A phenylalanine sits midway along a largely nonpolar helical stretch of the target, the IncI1 plasmid conjugative transfer protein TraA. An 89-residue minibinder lies against this stretch. All structures and binding effects here are computed, not measured.

Target sequence: MSPQMIQKLPAIHLLEGMFPELTTNQLKVCVFYAMGVPYDAIAQNCRLSPETVRTYLKRSLKNLNLDGYDALRSAVLMRTFVFMIGNTAKENEKM

Starting binder: MEEFIKALVRIAVEAINKFPALSKSEKKYHTKLVYELGDAFIKYLRGEISEKELKRKMEEIVKKLLKNPNFRELLKAAKEKFEGASLNQ

This is the structural model for those sequences.
Amino acid sequence: MSPQMIQKLPAIHLLEGMFPELTTNQLKVCVFYAMGVPYDAIAQNCRLSPETVRTYLKRSLKNLNLDGYDALRSAVLMRTFVFMIGNTAKENEKM
Amino acid sequence: MEEFIKALVRIAVEAINKFPALSKSEKKYHTKLVYELGDAFIKYLRGEISEKELKRKMEEIVKKLLKNPNFRELLKAAKEKFEGASLNQ
């Protein structure tokens, strides 16, 4: 909480809206995975066993209808990127 | 969060470089803009620039990115590939 709270940002809450297919815990695991965090560190940060982390990633693939863990990482990152661009563009549009 | 921003930059740069409708010079220009965007976010996370400064840089960079219709096509393709129909619910 505390260190990441400062930059936190509503980031996790925004991502929740972008990934309605996922539970909050599944999304947290996917975000750490997309960041390149090793499995055991994900488990520690999420207070899960490594087996549960693997299960959450597998379920996330199924819920997002994706064909592999590279696609999972890509989906998390590209949805976020596209959303950031679109959000900024909407502000520019209001001139 | 810096690692997430770096991963975002990396995948966006890869997408730009793989998009055939962009010329070699357009790829260079847009990848430079994406790197600048990531750099601004990292500086903000480190407390080196304010939120207002970050917003101004984002607006400038995104405006430049979106001037190119082929880059807009890249974004459209990425949105369709990774957001799915359920985005609108």

That phenylalanine, TraA Phe81, initially meets binder Ala12 in helix 1 and binder Phe71 and Leu75 in helix 4. All mutations are on the binder.

## Mutant 1: A7M

Ala7, in helix 1, rests on TraA Leu77. Variant A7M gives a large loss in predicted affinity. No reliable binding mode emerges, perhaps because the long methionine fits poorly where a methyl group sat.

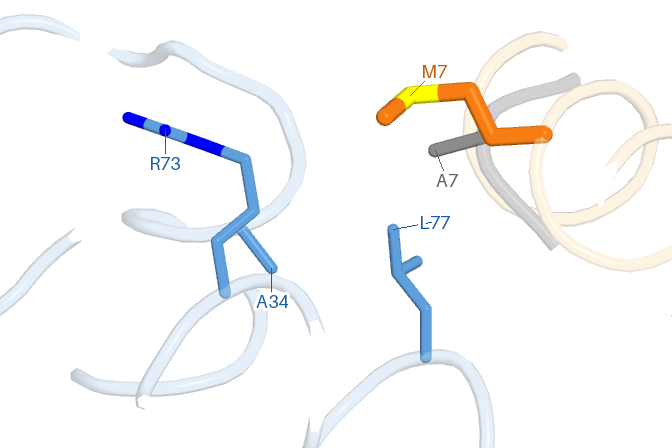
A7M, with the old side chain gray, the new one orange, and TraA Ala34, Arg73 and Leu77 blue. Only one of the repeated predictions is pictured each time, with dashes for its possible hydrogen bonds; the discussion ignores those that don't recur across predictions.

## Mutant 2: F82Q

Phe82, in helix 4, covers TraA Ser74, Ala75 and Met78 and makes a backbone hydrogen bond to TraA Arg79. Relative to the running best, predicted binding deteriorates. The binder's placement becomes uncertain; polar glutamine probably cannot replace the ring's broad packing surface.

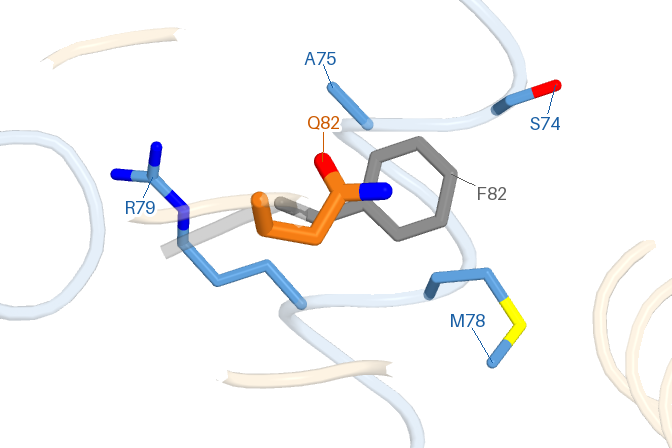
F82Q beside TraA Ser74, Ala75, Met78 and Arg79.

## Mutant 3: L8F, V62A, L65G

Leu8, in helix 1, contacts TraA Leu77 and Thr80. In helix 3, Val62 meets TraA Ile85 and Thr88, and binder Leu65 grazes that isoleucine. Against the running best, this mutant loses heavily on predicted affinity. No convincing complex forms. Crowding at 8, lost packing at 62 or a helix loosened by glycine could each contribute.

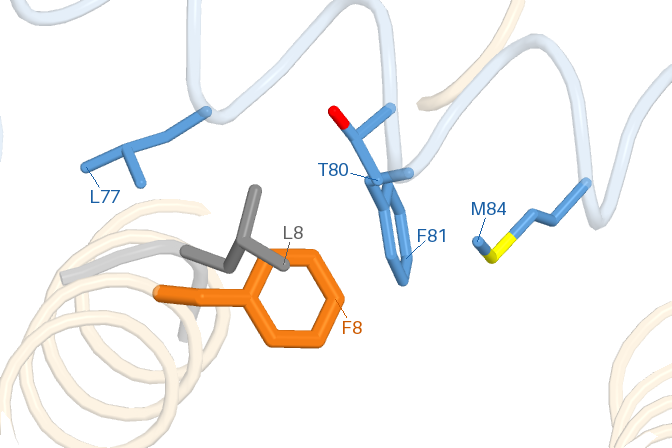
L8F beside TraA Leu77, Thr80, Phe81 and Met84.

## Mutant 4: K63T, F71L, A78N

Phe71 lies against TraA Phe81. Binder Lys63 (helix 3) brushes TraA Asn92, and binder Ala78 (helix 4) brushes TraA Met78 and Val82. Predicted affinity decreases sharply, and the docking is unresolved. Lost aromatic packing is a plausible cause, as is a polar amide beside nonpolar target residues.

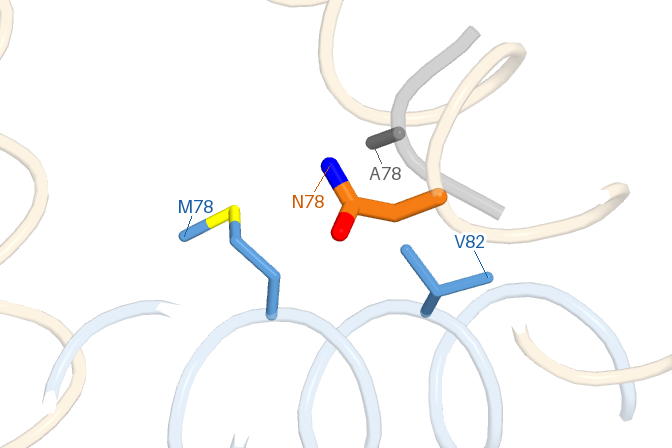
A78N beside TraA Met78 and Val82.

## Mutant 5: F4N, L8G, E59A

Phe4, in helix 1, nestles among TraA Val31, Met35, Val76, Leu77 and Thr80, sharing the last two with binder Leu8. Glu59, in helix 3, is near the like-charged TraA Glu91. The result is a large predicted affinity loss, with no dependable placement. Removing two hydrophobic side chains probably outweighs any relief of repulsion.

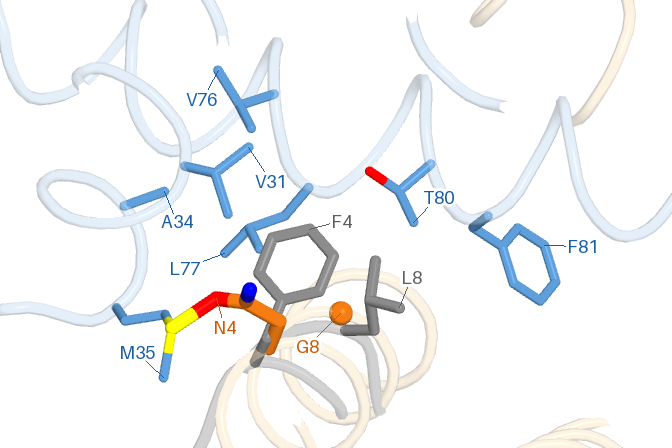
F4N and L8G beside TraA Val31, Met35, Val76, Leu77 and Thr80.

## Mutant 6: E83G

Glu83, in helix 4, leans on TraA Arg79 and makes a backbone hydrogen bond to it. Relative to the running best, predicted binding improves, and E83G is carried forward. Glycine only skims the arginine, but binder Leu87 now reaches TraA Arg79 and Phe83, and binder Leu8 reaches TraA Phe81. Glycine's flexibility may let the tail settle onto the target.

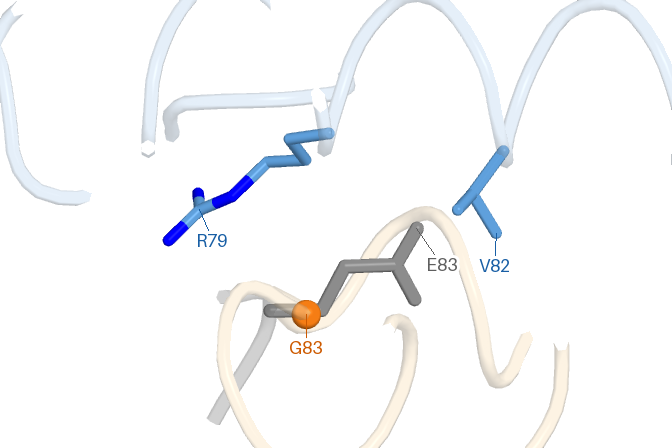
E83G beside TraA Arg79 and Val82.

## Mutant 7: L45F

Leu45, in helix 2, has no lasting target contact. Against the running best, L45F roughly ties on predicted affinity and is not kept. The ring finds no stable partner either, which may explain the tie, although binder Leu37 picks up TraA Met84.

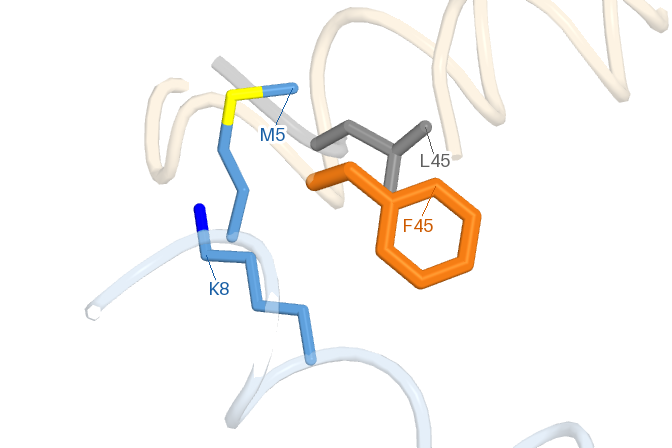
L45F with TraA Met5 and Lys8.

## Mutant 8: S86H

Ser86, in the tail loop, grazes TraA Met18. Predicted affinity about matches the running best, so serine stays. Histidine brushes TraA Gly17 and Met18, while binder Leu37 and Met58 meet TraA Met84. These additions seem too marginal to matter.

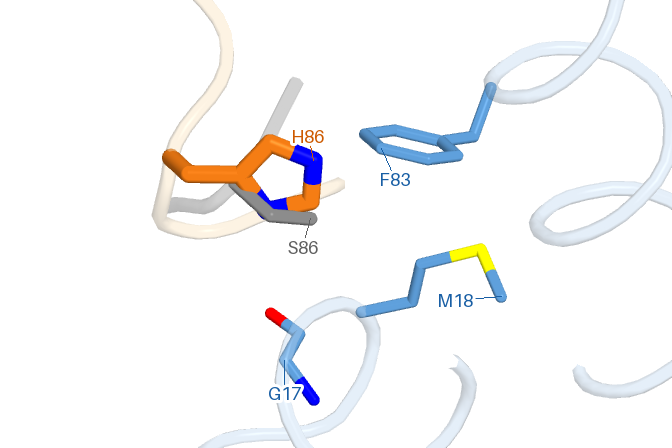
S86H beside TraA Gly17, Met18 and Phe83.

## Mutant 9: L8I

Leu8 now sits against TraA Thr80 and Phe81. Variant L8I gives a predicted affinity gain and joins the running best. Isoleucine keeps those partners and adds TraA Leu77. Branching closer to the backbone apparently suits this nonpolar patch without adding bulk.

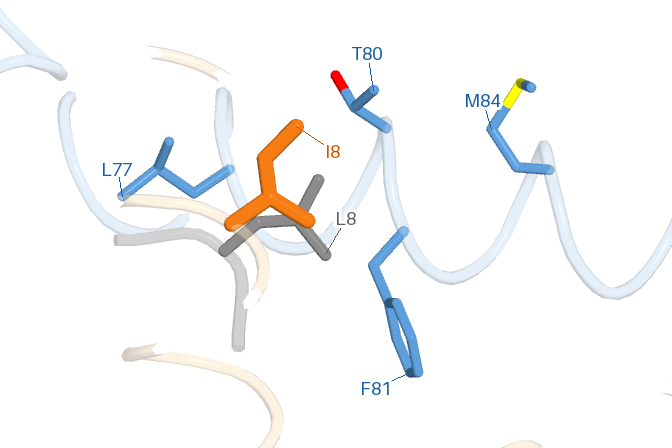
L8I beside TraA Leu77, Thr80, Phe81 and Met84.

## Mutant 10: E59R, F82Y

Glu59 now touches TraA Asn92 and makes a backbone hydrogen bond to it. Binder Phe82 still engages TraA Ser74, Ala75, Met78 and Arg79. Predicted binding improves, and both mutations are kept. Each preserves the old contacts, and arginine adds TraA Met95. Reversing the charge near TraA Glu91 may help, but neither mutation is tested alone.

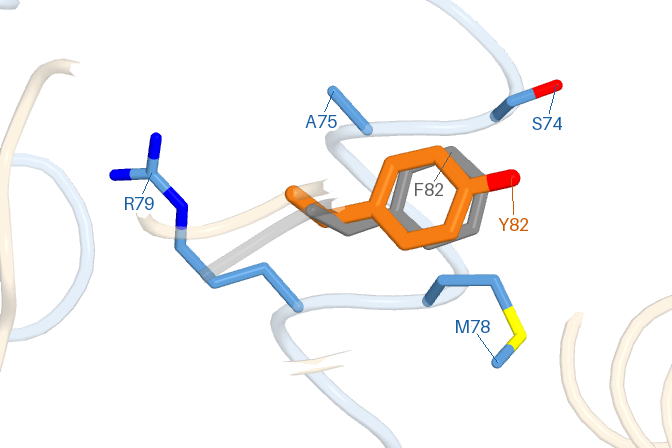
F82Y beside TraA Ser74, Ala75, Met78 and Arg79.

## Mutant 11: A12K, F71Y, Q89L

Ala12 and Phe71 both contact TraA Phe81; the binder's terminal Gln89 has no regular partner. Against the running best, this mutant loses badly on predicted affinity. It cannot be placed reliably, possibly because a charge and a hydroxyl intrude around the target's nonpolar ring.

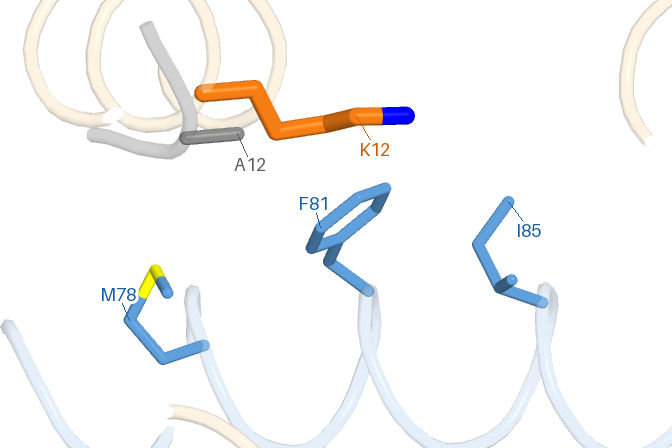
A12K beside TraA Met78, Phe81 and Ile85.

## Mutant 12: A7L, F71N

Ala7 and Phe71 rest on TraA Leu77 and Phe81, respectively. Predicted affinity falls far below the running best, and no clear arrangement emerges. Asparagine likely leaves the target ring poorly covered, though the larger residue at 7 may contribute.

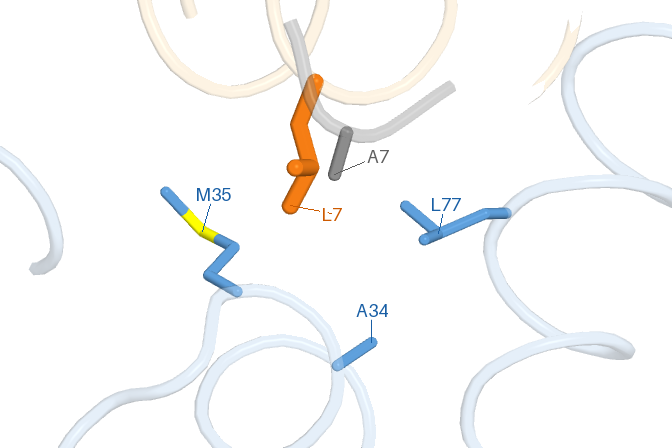
A7L beside TraA Ala34, Met35 and Leu77.

## Mutant 13: K57R

Lys57, in helix 3, makes no sustained target contact. Variant K57R gives approximate parity in predicted affinity and is set aside. Arginine keeps the charge and also stays off the interface, a likely reason. Binder Ser86 gains packing on TraA Met18 and a hydrogen bond to its backbone, without evident benefit.

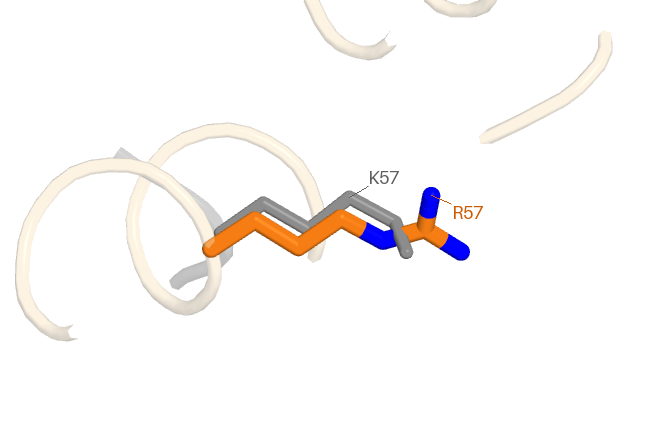
K57R, with no target residue close enough to draw.

## Mutant 14: I11S, F41I, A85R

Ile11 (helix 1) contacts TraA Ser74, Leu77 and Met78. Binder Phe41 (helix 2) meets TraA Met84, and binder Ala85 (tail) grazes TraA Glu21. Relative to the running best, predicted binding improves, and all three are carried forward. Serine retains only TraA Leu77, isoleucine hardly reaches TraA Met84, and arginine has no steady partner. These thinner contacts do not explain the gain.

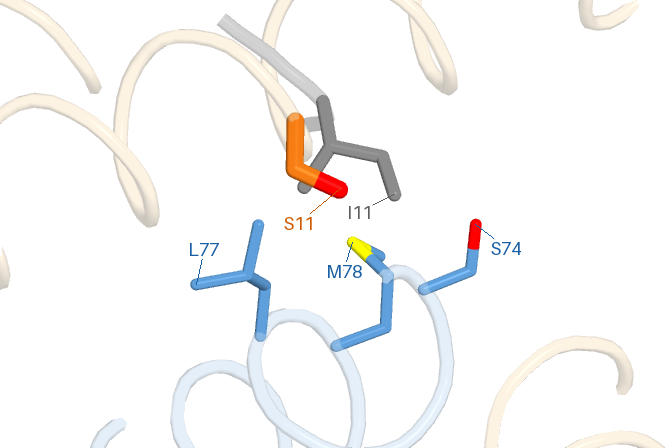
I11S beside TraA Ser74, Leu77 and Met78.

## Mutant 15: L45D

Leu45 still lacks a consistent target contact. Against the running best, L45D about ties on predicted affinity and is dropped. Aspartate stays unengaged, as phenylalanine did, suggesting that this position lies outside the interface.

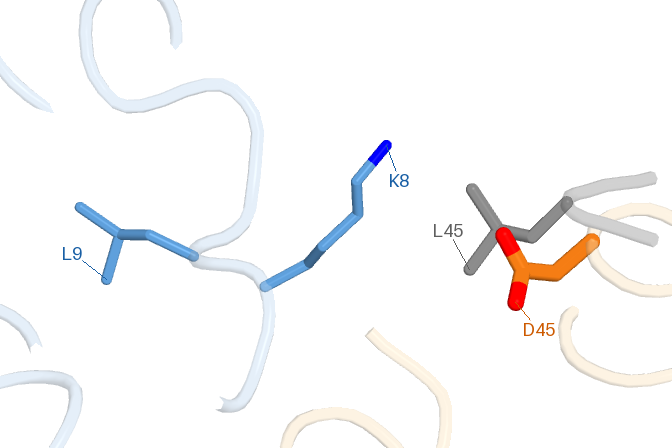
L45D with TraA Lys8 and Leu9.

## Mutant 16: F4N, F71L

Phe4 now sits among TraA Leu15, Val31, Met35, Val76 and Leu77, while binder Phe71 meets TraA Phe81. Predicted affinity decreases steeply, leaving no trustworthy complex. Both mutations appeared in earlier large losses, which suggests that the rings matter, although neither is isolated.

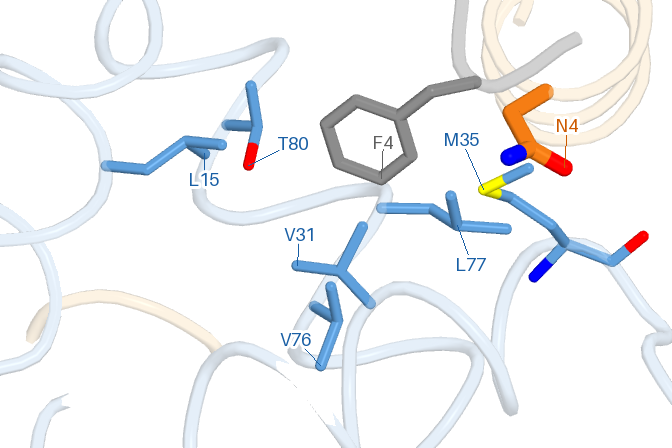
F4N, laid onto the earlier design's pose, beside TraA Leu15, Val31, Met35, Val76 and Leu77.

## Mutant 17: M1W, V62F

Met1, ahead of helix 1, touches TraA Leu9. Binder Val62 fits against TraA Ile85, Thr88 and Ala89. The pair gives a large predicted affinity loss. Tryptophan adds TraA Val31 and Met35, but phenylalanine loses TraA Ala89 and the binder shifts. Binder Val34 and Phe71 leave TraA Phe81, and binder Arg59 loses its hydrogen bond to TraA Asn92. Either bulky ring could be levering the binder out of position.

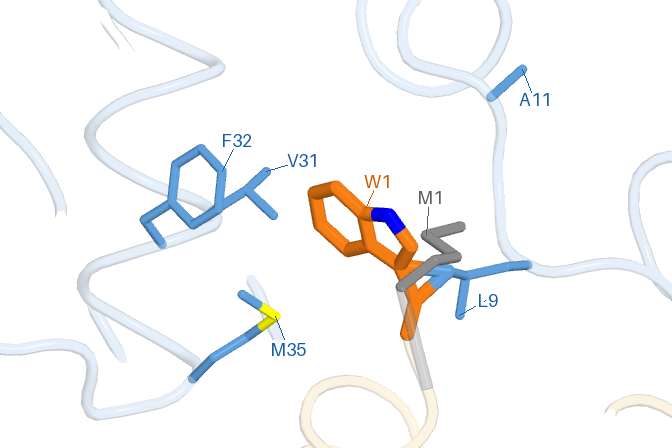
M1W beside TraA Leu9, Val31 and Met35.

## Mutant 18: E3L, F4M, A7L

In helix 1, Glu3 grazes TraA Met35, binder Phe4 fills its hydrophobic pocket, and binder Ala7 rests on TraA Leu77. Relative to the running best, predicted binding deteriorates. All the new residues contact TraA Met35, and those at 4 and 7 keep TraA Leu77. Methionine misses TraA Leu15, Val31 and Val76, so the added packing probably fails to replace the ring.

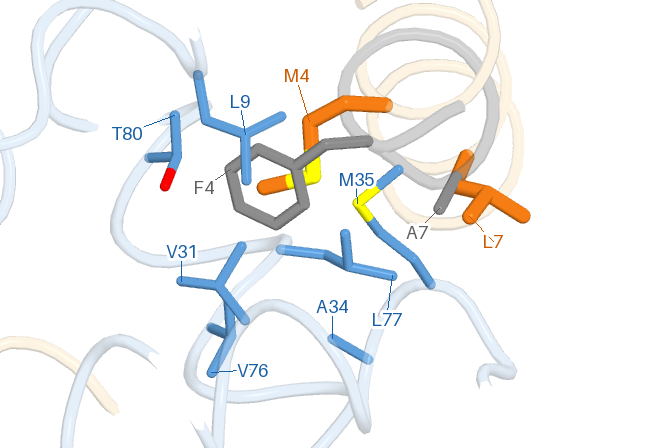
F4M and A7L beside TraA Val31, Met35, Val76 and Leu77.

## The overall best

Mutant 14 is the overall best, with far better predicted binding than the start. It carries L8I, I11S, F41I, E59R, F82Y, E83G and A85R.

Final binder: MEEFIKAIVRSAVEAINKFPALSKSEKKYHTKLVYELGDAIIKYLRGEISEKELKRKMREIVKKLLKNPNFRELLKAAKEKYGGRSLNQ

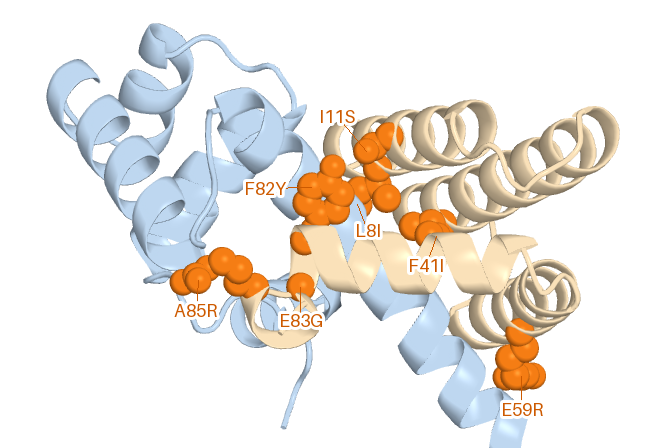
The final complex, with TraA pale blue, the binder pale orange, and side chains that differ from the start as orange spheres.

## What TraA wants

The predictions favor a closely fitted hydrophobic face with aromatic anchors. Binder Phe4 fills the pocket around TraA Val31 and Val76, binder Phe71 meets TraA Phe81, and tyrosine or phenylalanine at binder position 82 covers TraA Ala75 and Met78. Evidence for the first two comes only from combined mutations.

Between the anchors, they favor compact nonpolar binder residues: alanine at 7 and 12, isoleucine at 8 and valine at 62, with the untested leucines at 66 and 75 covering TraA Ile85. Glycine is preferred to glutamate at binder position 83. Binder Arg59, Ser11, Ile41 and Arg85 are supported only within their combinations, while the changes tried at 45, 57 and 86 matter little.

The predictions argue against removing the aromatic anchors, placing polar groups around TraA Phe81, and adding bulk where small binder residues already fit.